The target is a RusA family crossover junction endodeoxyribonuclease from Bacillota: MADYAKIVVPGTPISKSNFKMVSKSGRFFLPRDSGSYSDRYANYEAAIALHSRNQNPGVVFTGALIAILKVFYKSEKRHPDTNNITKSIFDGVEKSGIIVNDAQITRLVIEEYFDKENPRFELELYPEHLFAMDFRVLRREEPLRKKNYEPPSNRKGELKKVKEMGKPPKKEAPASTGKICSVCQKPLAPGNYISGNGGTTLICKGCFAKLY

The starting design is a 94-residue minibinder: NAFMELFAAYFELSEFARKSGGDDSEEAKKEFRRLARRLSRALKRFKRAAEANKNDDDDDDEGEFLDDNLKFMFKQLKTLMGPELFKELLKILQ

Backbone model:
Amino acid sequence: MADYAKIVVPGTPISKSNFKMVSKSGRFFLPRDSGSYSDRYANYEAAIALHSRNQNPGVVFTGALIAILKVFYKSEKRHPDTNNITKSIFDGVEKSGIIVNDAQITRLVIEEYFDKENPRFELELYPEHLFAMDFRVLRREEPLRKKNYEPPSNRKGELKKVKEMGKPPKKEAPASTGKICSVCQKPLAPGNYISGNGGTTLICKGCFAKLY
Amino acid sequence: NAFMELFAAYFELSEFARKSGGDDSEEAKKEFRRLARRLSRALKRFKRAAEANKNDDDDDDEGEFLDDNLKFMFKQLKTLMGPELFKELLKILQ
Repeated sequence: MADYAKIVVPGTPISKSNFKMVSKSGRFFLPRDSGSYSDRYANYEAAIALHSRNQNPGVVFTGALIAILKVFYKSEKRHPDTNNITKSIFDGVEKSGIIVNDAQITRLVIEEYFDKENPRFELELYPEHLFAMDFRVLRREEPLRKKNYEPPSNRKGELKKVKEMGKPPKKEAPASTGKICSVCQKPLAPGNYISGNGGTTLICKGCFAKLY
Repeated sequence: NAFMELFAAYFELSEFARKSGGDDSEEAKKEFRRLARRLSRALKRFKRAAEANKNDDDDDDEGEFLDDNLKFMFKQLKTLMGPELFKELLKILQ
């Protein structure tokens, strides 16, 4: 169909997030195996751009877009967090010239799949002025087997020590702010936290002190 | 780098197949051979680079990514060219 794009890129997606270290002298350098990893991200981004352009020659979208992204990982056990790879994918698609700016993506649907033999992502882009998305979430008649997730394997994450998620709030703060520390997940008292990322990340002073 | 050279050669050959797939002229045949030899050289350089990196036992994920891309590229080329032109490509790549 000439007025939408479909993009298929082979390989397991990778994220940009694990790429810089700061030396004792303050210089930035890549991780210990840095040449290989930094090349991998650059190569992946280039592969996205080239496959996208090769599959959609002459296609350019300048308006708002609906994006449907399906990611097929090789293994259920070991893969990047799908939310962390979207930046890599749309950076590559932007470099292809199919889109001008990733801000054009006004609606994004992301789904995870597994395909041991053919890891990849599949992306569909639909101009909003030509297409509408209509969907519903339906209750199943019979529940599927529940898959429970656990905190990331990152040992620096504070969530790995939470033995009981949803622990009852036994602590009663006289003036709860309704805000929660992004690190330890404890309620924040007024004036006893640090705000970061433009106010979207809140860290209690105790957790902040442990960072440095 | 060798990977980017491989991609560039693949992209130009794909463009040729779309634009000139049915063109039997001597000019088209000459251009096809030029592009196929470019791909052959890029593939040889890529193979050499991959062999040089095998001394690092921990590059399995990168090798897998590269193999997935090669498989995908050749499937795409076969689709774009059709079986006869793709057979000619394979002869040049040997």

The site centres on a target helix running through R40, N43, A47, L50, H51 and N54, with V8, P10 and G11 alongside. The binder meets it with helices 1 and 3. All structures and binding effects here are model predictions, so experiments might show something different.

## Candidate 1

Is it bad news for binding to swap S to N at position 14, E to F at 62 and N to M at 69? Yes, predicted binding suffers badly. In the starting design, binder S14 grazes target N54, E62 rests against target R40, and N69 hydrogen-bonds to target H51. The candidate has no reliable pose, but two greasy replacements on helix 3 may suit those polar partners poorly.

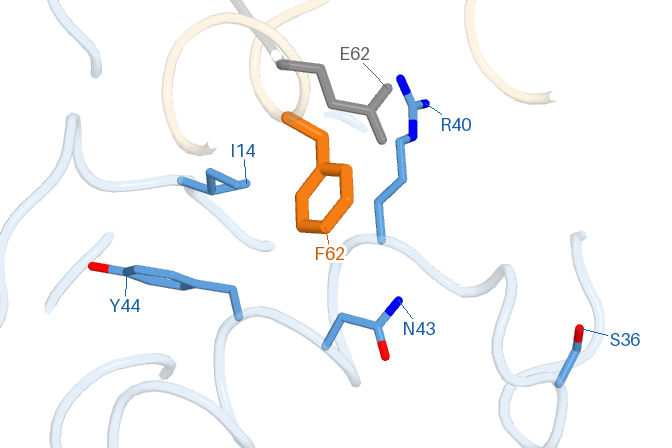
E to F at position 62, with the old side chain gray, the new one orange, and target residues including R40, N43 and Y44 blue. Each close-up shows one of several predicted models, with close polar atoms joined by dashes; the description keeps to bonds found in a majority of the models.

## Candidate 2

Say we swap R to E at position 18, E to S at 62 and K to Y at 71: gain, loss or no real change? A large predicted loss. Originally, binder R18 hydrogen-bonds to the backbone and side chain of target N54, E62 meets target R40, and K71 brushes target E117. Glutamate cannot donate hydrogen bonds as arginine does, which may matter, though the new contacts are uncertain.

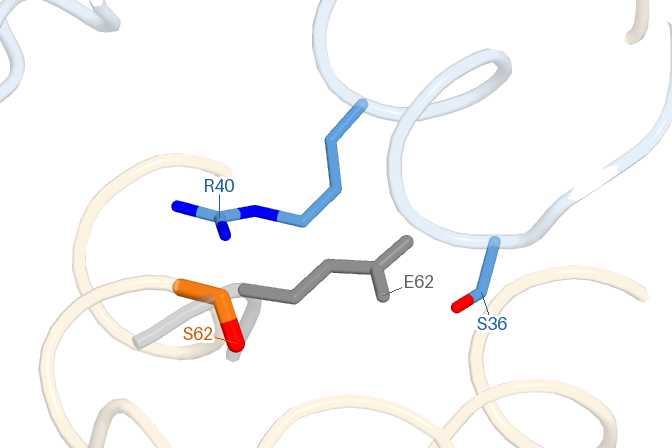
E to S at position 62, beside target S36 and R40.

## Candidate 3

Imagine the starting design with F to Q at position 7, Y to H at 10 and D to E at 58. How would its affinity compare? It is predicted to be far lower. Binder F7 normally covers target A47, L50 and H51, Y10 hydrogen-bonds to target N54, and loop residue D58 has no stable partner. No dependable pose emerges, perhaps because glutamine is too polar for that patch.

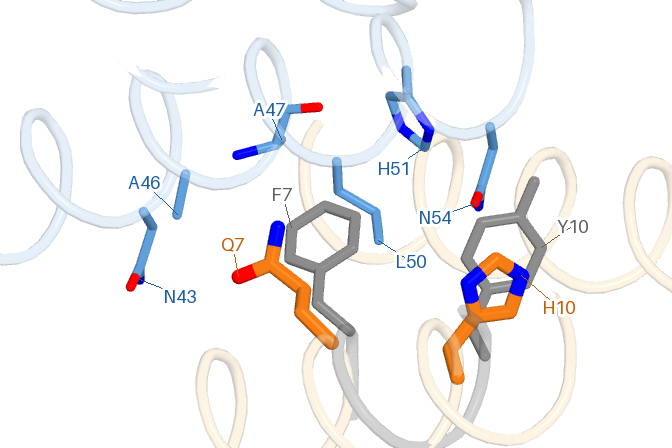
F to Q at position 7 and Y to H at 10, near target A47, L50, H51 and N54.

## Candidate 4

Are swaps of F to R at position 3 and F to H at 72 likely to harm binding? Yes, the expected harm is severe. Binder F3 lies against target N43, and F72 against target V8, P10 and H51. Making both more polar plausibly weakens the packing of both helices, although the candidate cannot be placed with confidence.

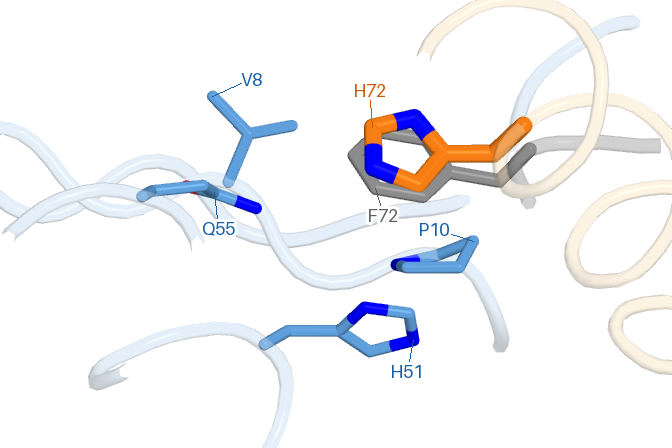
F to H at position 72, overlaid on the earlier pose beside target V8, P10 and H51.

## Candidate 5

Does swapping F to Y at position 7, R to Q at 18 and D to Y at 68 leave affinity intact? No, computed affinity drops sharply, and the pose is unclear. Tyrosine at 7 may bring an unwelcome hydroxyl toward target A47 and L50, and glutamine may fall short of target N54. The other tyrosine adds bulk where binder D68 only skims target P10, G11 and P119.

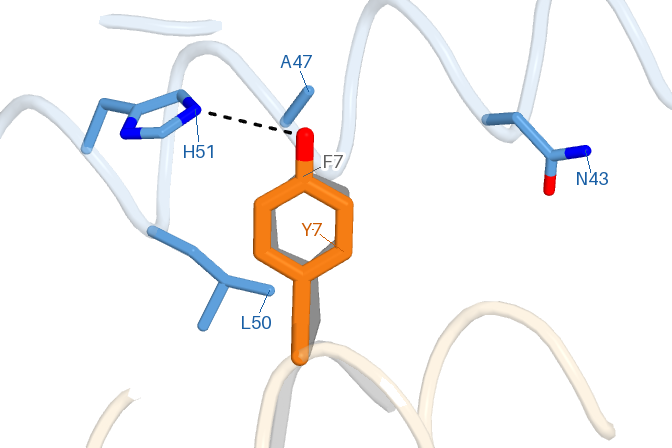
F to Y at position 7, near target A47, L50 and H51.

## Candidate 6

Is it bad news to swap R to Y at position 18, E to Q at 62 and M to F at 73? Yes, modelled binding suffers greatly, so the starting design remains the best design so far. The swaps remove the arginine bonded to target N54, neutralize the charge beside target R40, and enlarge a residue just touching target H51. Without a trustworthy pose, the cause stays open.

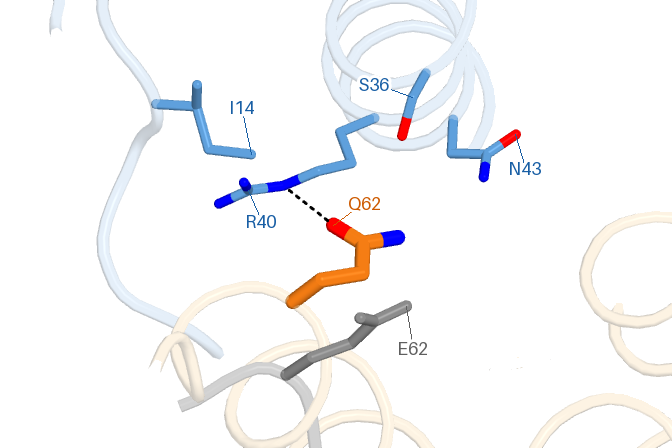
E to Q at position 62, near target S36, R40 and N43.

## Candidate 7

Say we swap F to W at position 65, N to Q at 69 and Q to E at 76: gain, loss or no real change? A predicted gain, and all three helix 3 swaps carry forward. Binder W65 keeps phenylalanine's contacts with target N43 and Y44, and its larger ring also reaches G11 and A47. Binder Q69, a carbon longer than asparagine, retains the hydrogen bond to target H51 and adds one to the backbone of P10. Position 76 loses a faint contact with target Q55. The extra reach at 65 and 69 probably helps, though neither swap is tested alone.

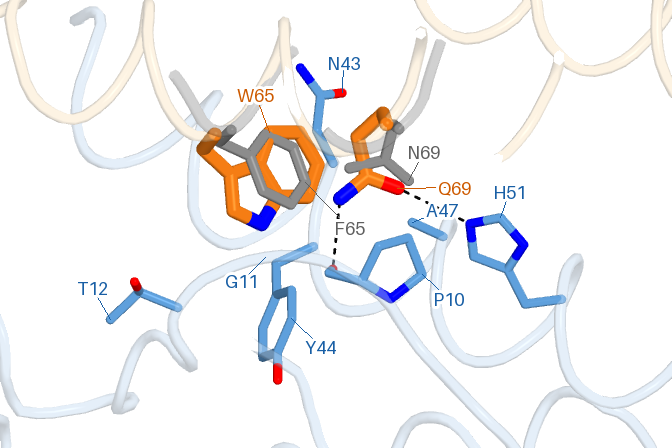
F to W at position 65 and N to Q at 69, among target P10, G11, N43, Y44, A47 and H51.

## Candidate 8

Imagine the best design so far with M to R at position 4, D to E at 58 and F to L at 72. How would its affinity compare? It is predicted to be lower. Binder M4 sits against target A46 and L50, whereas R4 only grazes target D39, A42 and N43. Position 58 loses its light touch on target K24 and R40. Binder L72 still meets target P10 and H51, but the pose shifts, bringing binder R18 near the like charge of target R53.

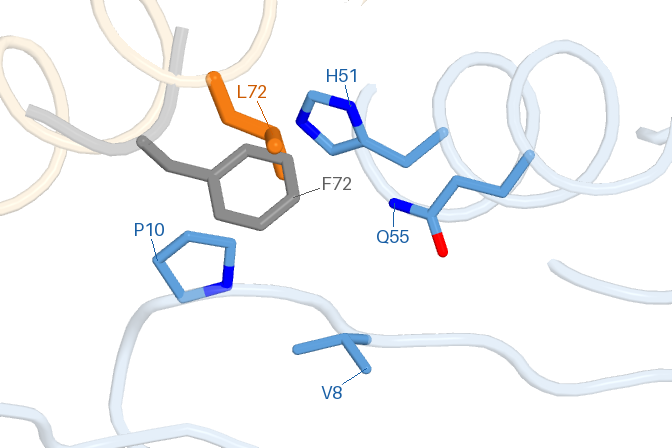
F to L at position 72, beside target V8, P10 and H51.

## Candidate 9

Are swaps of F to L at position 7, A to I at 50 and D to Q at 68 likely to be harmful? No, they are predicted to help, and all are kept. Position 7 trades target H51 for A46 while holding L50, which binder Y10 and F11 now also reach. The smaller leucine may let helix 1 settle more snugly. Binder Q68 lies against target G11 and P119 as aspartate does, and I50 on helix 2 has no lasting target contact.

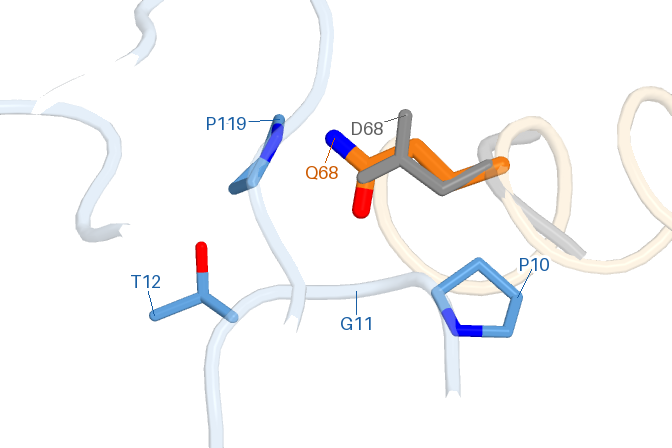
D to Q at position 68, near target P10, G11, T12 and P119.

## Candidate 10

Does swapping F to T at position 3, R to T at 18 and A to I at 49 leave affinity intact? No, predicted affinity drops. Binder T3 keeps target N43 but loses A47, and T18 gives up arginine's hydrogen bonds to target N54. Threonine seems too short in both places, and a new contact between binder I49 and target Y37 apparently cannot compensate.

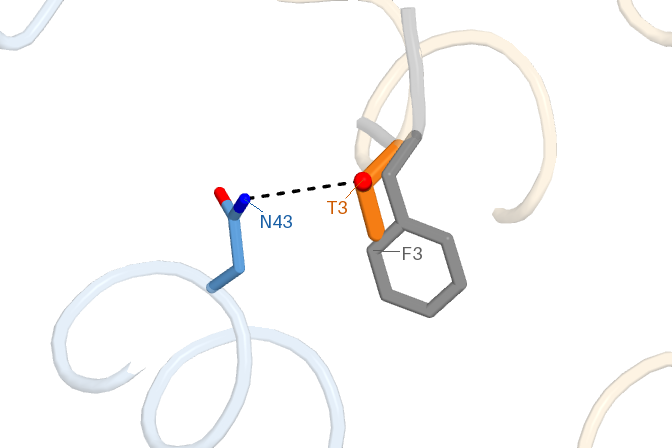
F to T at position 3 beside target N43, with the old binder overlaid on the new pose.

## Candidate 11

Is it bad news to swap N to W at position 1 and D to Q at 56? Yes, modelled binding suffers. Binder N1 hydrogen-bonds to target N43, while tryptophan finds no steady partner. Loop position 56 has none either way, so the lost bond is a plausible cause. Binder W65 also slips off target I14.

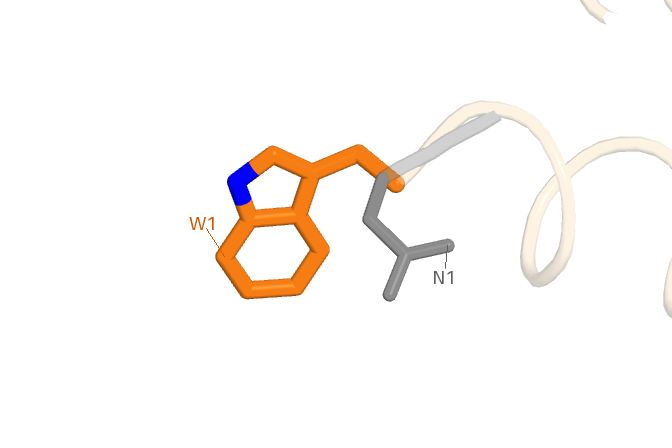
N to W at position 1, with the old binder overlaid on the new pose and no target residue close enough to draw.

## Candidate 12

Say we swap N to F at position 1 and E to D at 62: gain, loss or no real change? A predicted loss. Binder D62 keeps glutamate's contact with target R40 and adds a salt bridge to it. However, a ring at position 1 again forfeits the hydrogen bond to target N43, which may outweigh that pairing.

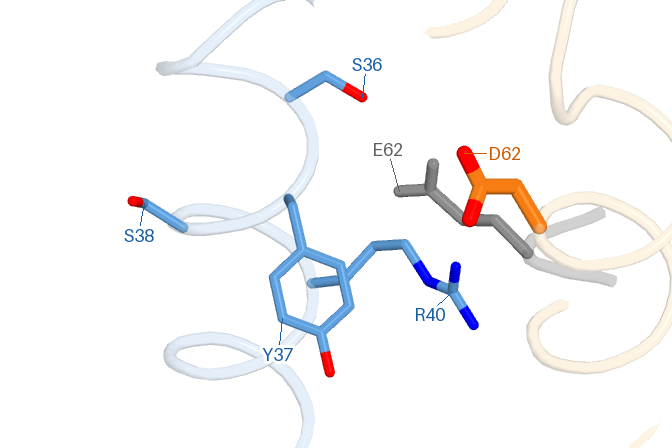
E to D at position 62, near target S36, Y37, S38 and R40.

## Candidate 13

Imagine the best design so far with W to F at position 65, L to M at 66 and F to V at 72. How would its affinity compare? It is computed to be much lower. Binder F65 keeps target Y44 and A47 but loses G11, I14 and N43, although position 66 newly reaches N43. Binder V72 leaves target V8 and P10, touching L50 and H51. The pose shifts and binder R18 loses its bonds to target N54, suggesting that the large rings help position the whole binder.

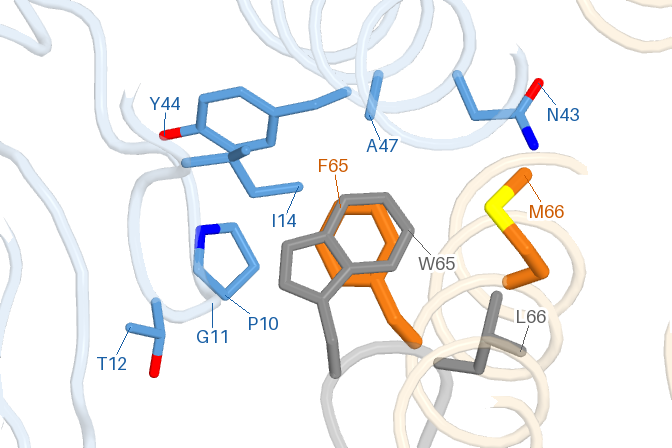
W to F at position 65 and L to M at 66, near target G11, I14, N43, Y44 and A47.

## Candidate 14

Are swaps of L to M at position 7, S to G at 14 and E to Y at 64 likely to be harmful? Yes, they are expected to be very harmful. Position 7 moves from target A46 to A47 and H51, keeping L50. Glycine loses serine's hydrogen bond to target N54 and may loosen helix 1. Binder Y64 reaches target P119 and bonds to the backbone of target K116, but sacrifices the salt bridge with target K74.

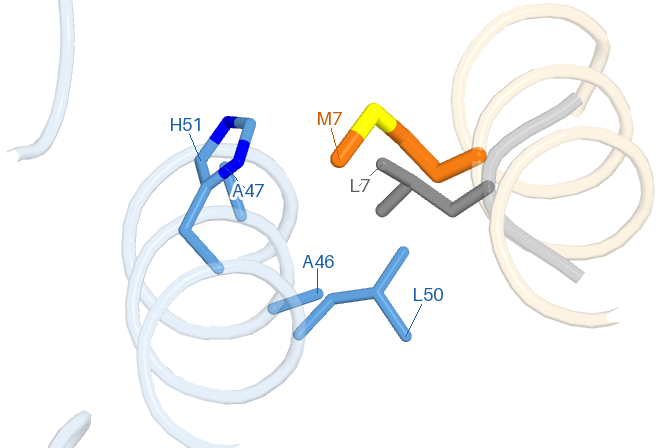
L to M at position 7, among target A46, A47, L50 and H51.

## Candidate 15

Does swapping N to K at position 1, E to D at 62 and F to L at 72 leave affinity intact? No, predicted affinity falls steeply. Binder D62 again gains a salt bridge to target R40, but K1 loses the bond to target N43, and L72 misses target V8. The pose shifts, as with the earlier leucine and valine at 72, and binder R18 lets go of the backbone of target N54.

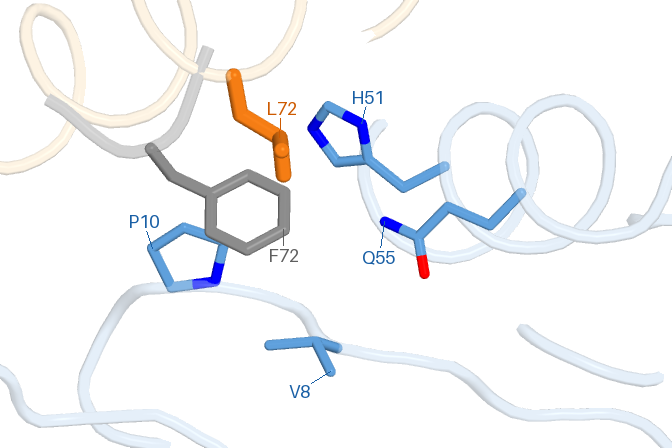
F to L at position 72, near target V8, P10, H51 and Q55.

## Candidate 16

Is it bad news to swap M to R at position 4 and L to Q at 66? No, good news: predicted binding rises, and both swaps stay. Where methionine simply rests on target A42 and A46, arginine keeps A46 and hydrogen-bonds to N43 and the backbone of A42. Binder L7 also gains target A47, while position 66 has no steady partner before or after. The same arginine makes only faint contacts in candidate 8, so its value probably depends on the surrounding residues and pose.

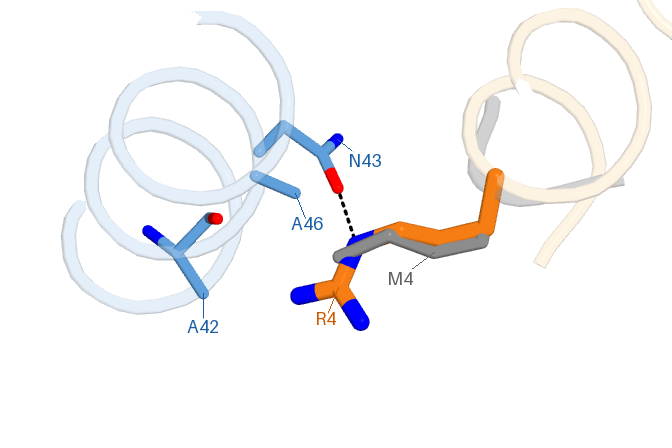
M to R at position 4, beside target A42, N43 and A46.

## What does this target want from a binder?

Candidate 16, which inherits the swaps of candidates 7 and 9, is the best overall and is predicted to bind far better than the start: NAFRELLAAYFELSEFARKSGGDDSEEAKKEFRRLARRLSRALKRFKRAIEANKNDDDDDDEGEWQDQQLKFMFKELKTLMGPELFKELLKILQ

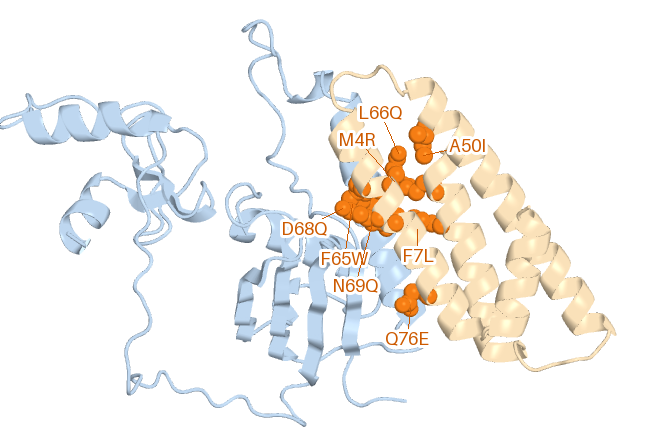
The whole final complex, with the target pale blue, the binder pale orange, and side chains that differ from the start as orange spheres.

On binder helix 1, the predictions favor hydrophobic F3, L7, Y10 and F11 over the patch formed by target A46, A47 and L50. They favor hydrogen bonding at either end: binder N1 and R4 to target N43, and binder S14 and R18 to target N54.

On helix 3, they favor large rings, with W65 against target G11, N43 and Y44, and F72 against target V8, P10 and H51. Glutamines at 68 and 69 reach the target backbone at T12 and P10, while the binder's acidic D58, E62 and E64 face target R40 and K74.

The predictions argue against shrinking the rings at binder positions 3, 65 and 72, making position 7 polar, or replacing N1 or R18. Every candidate combines several swaps, so these preferences for single positions remain inferences.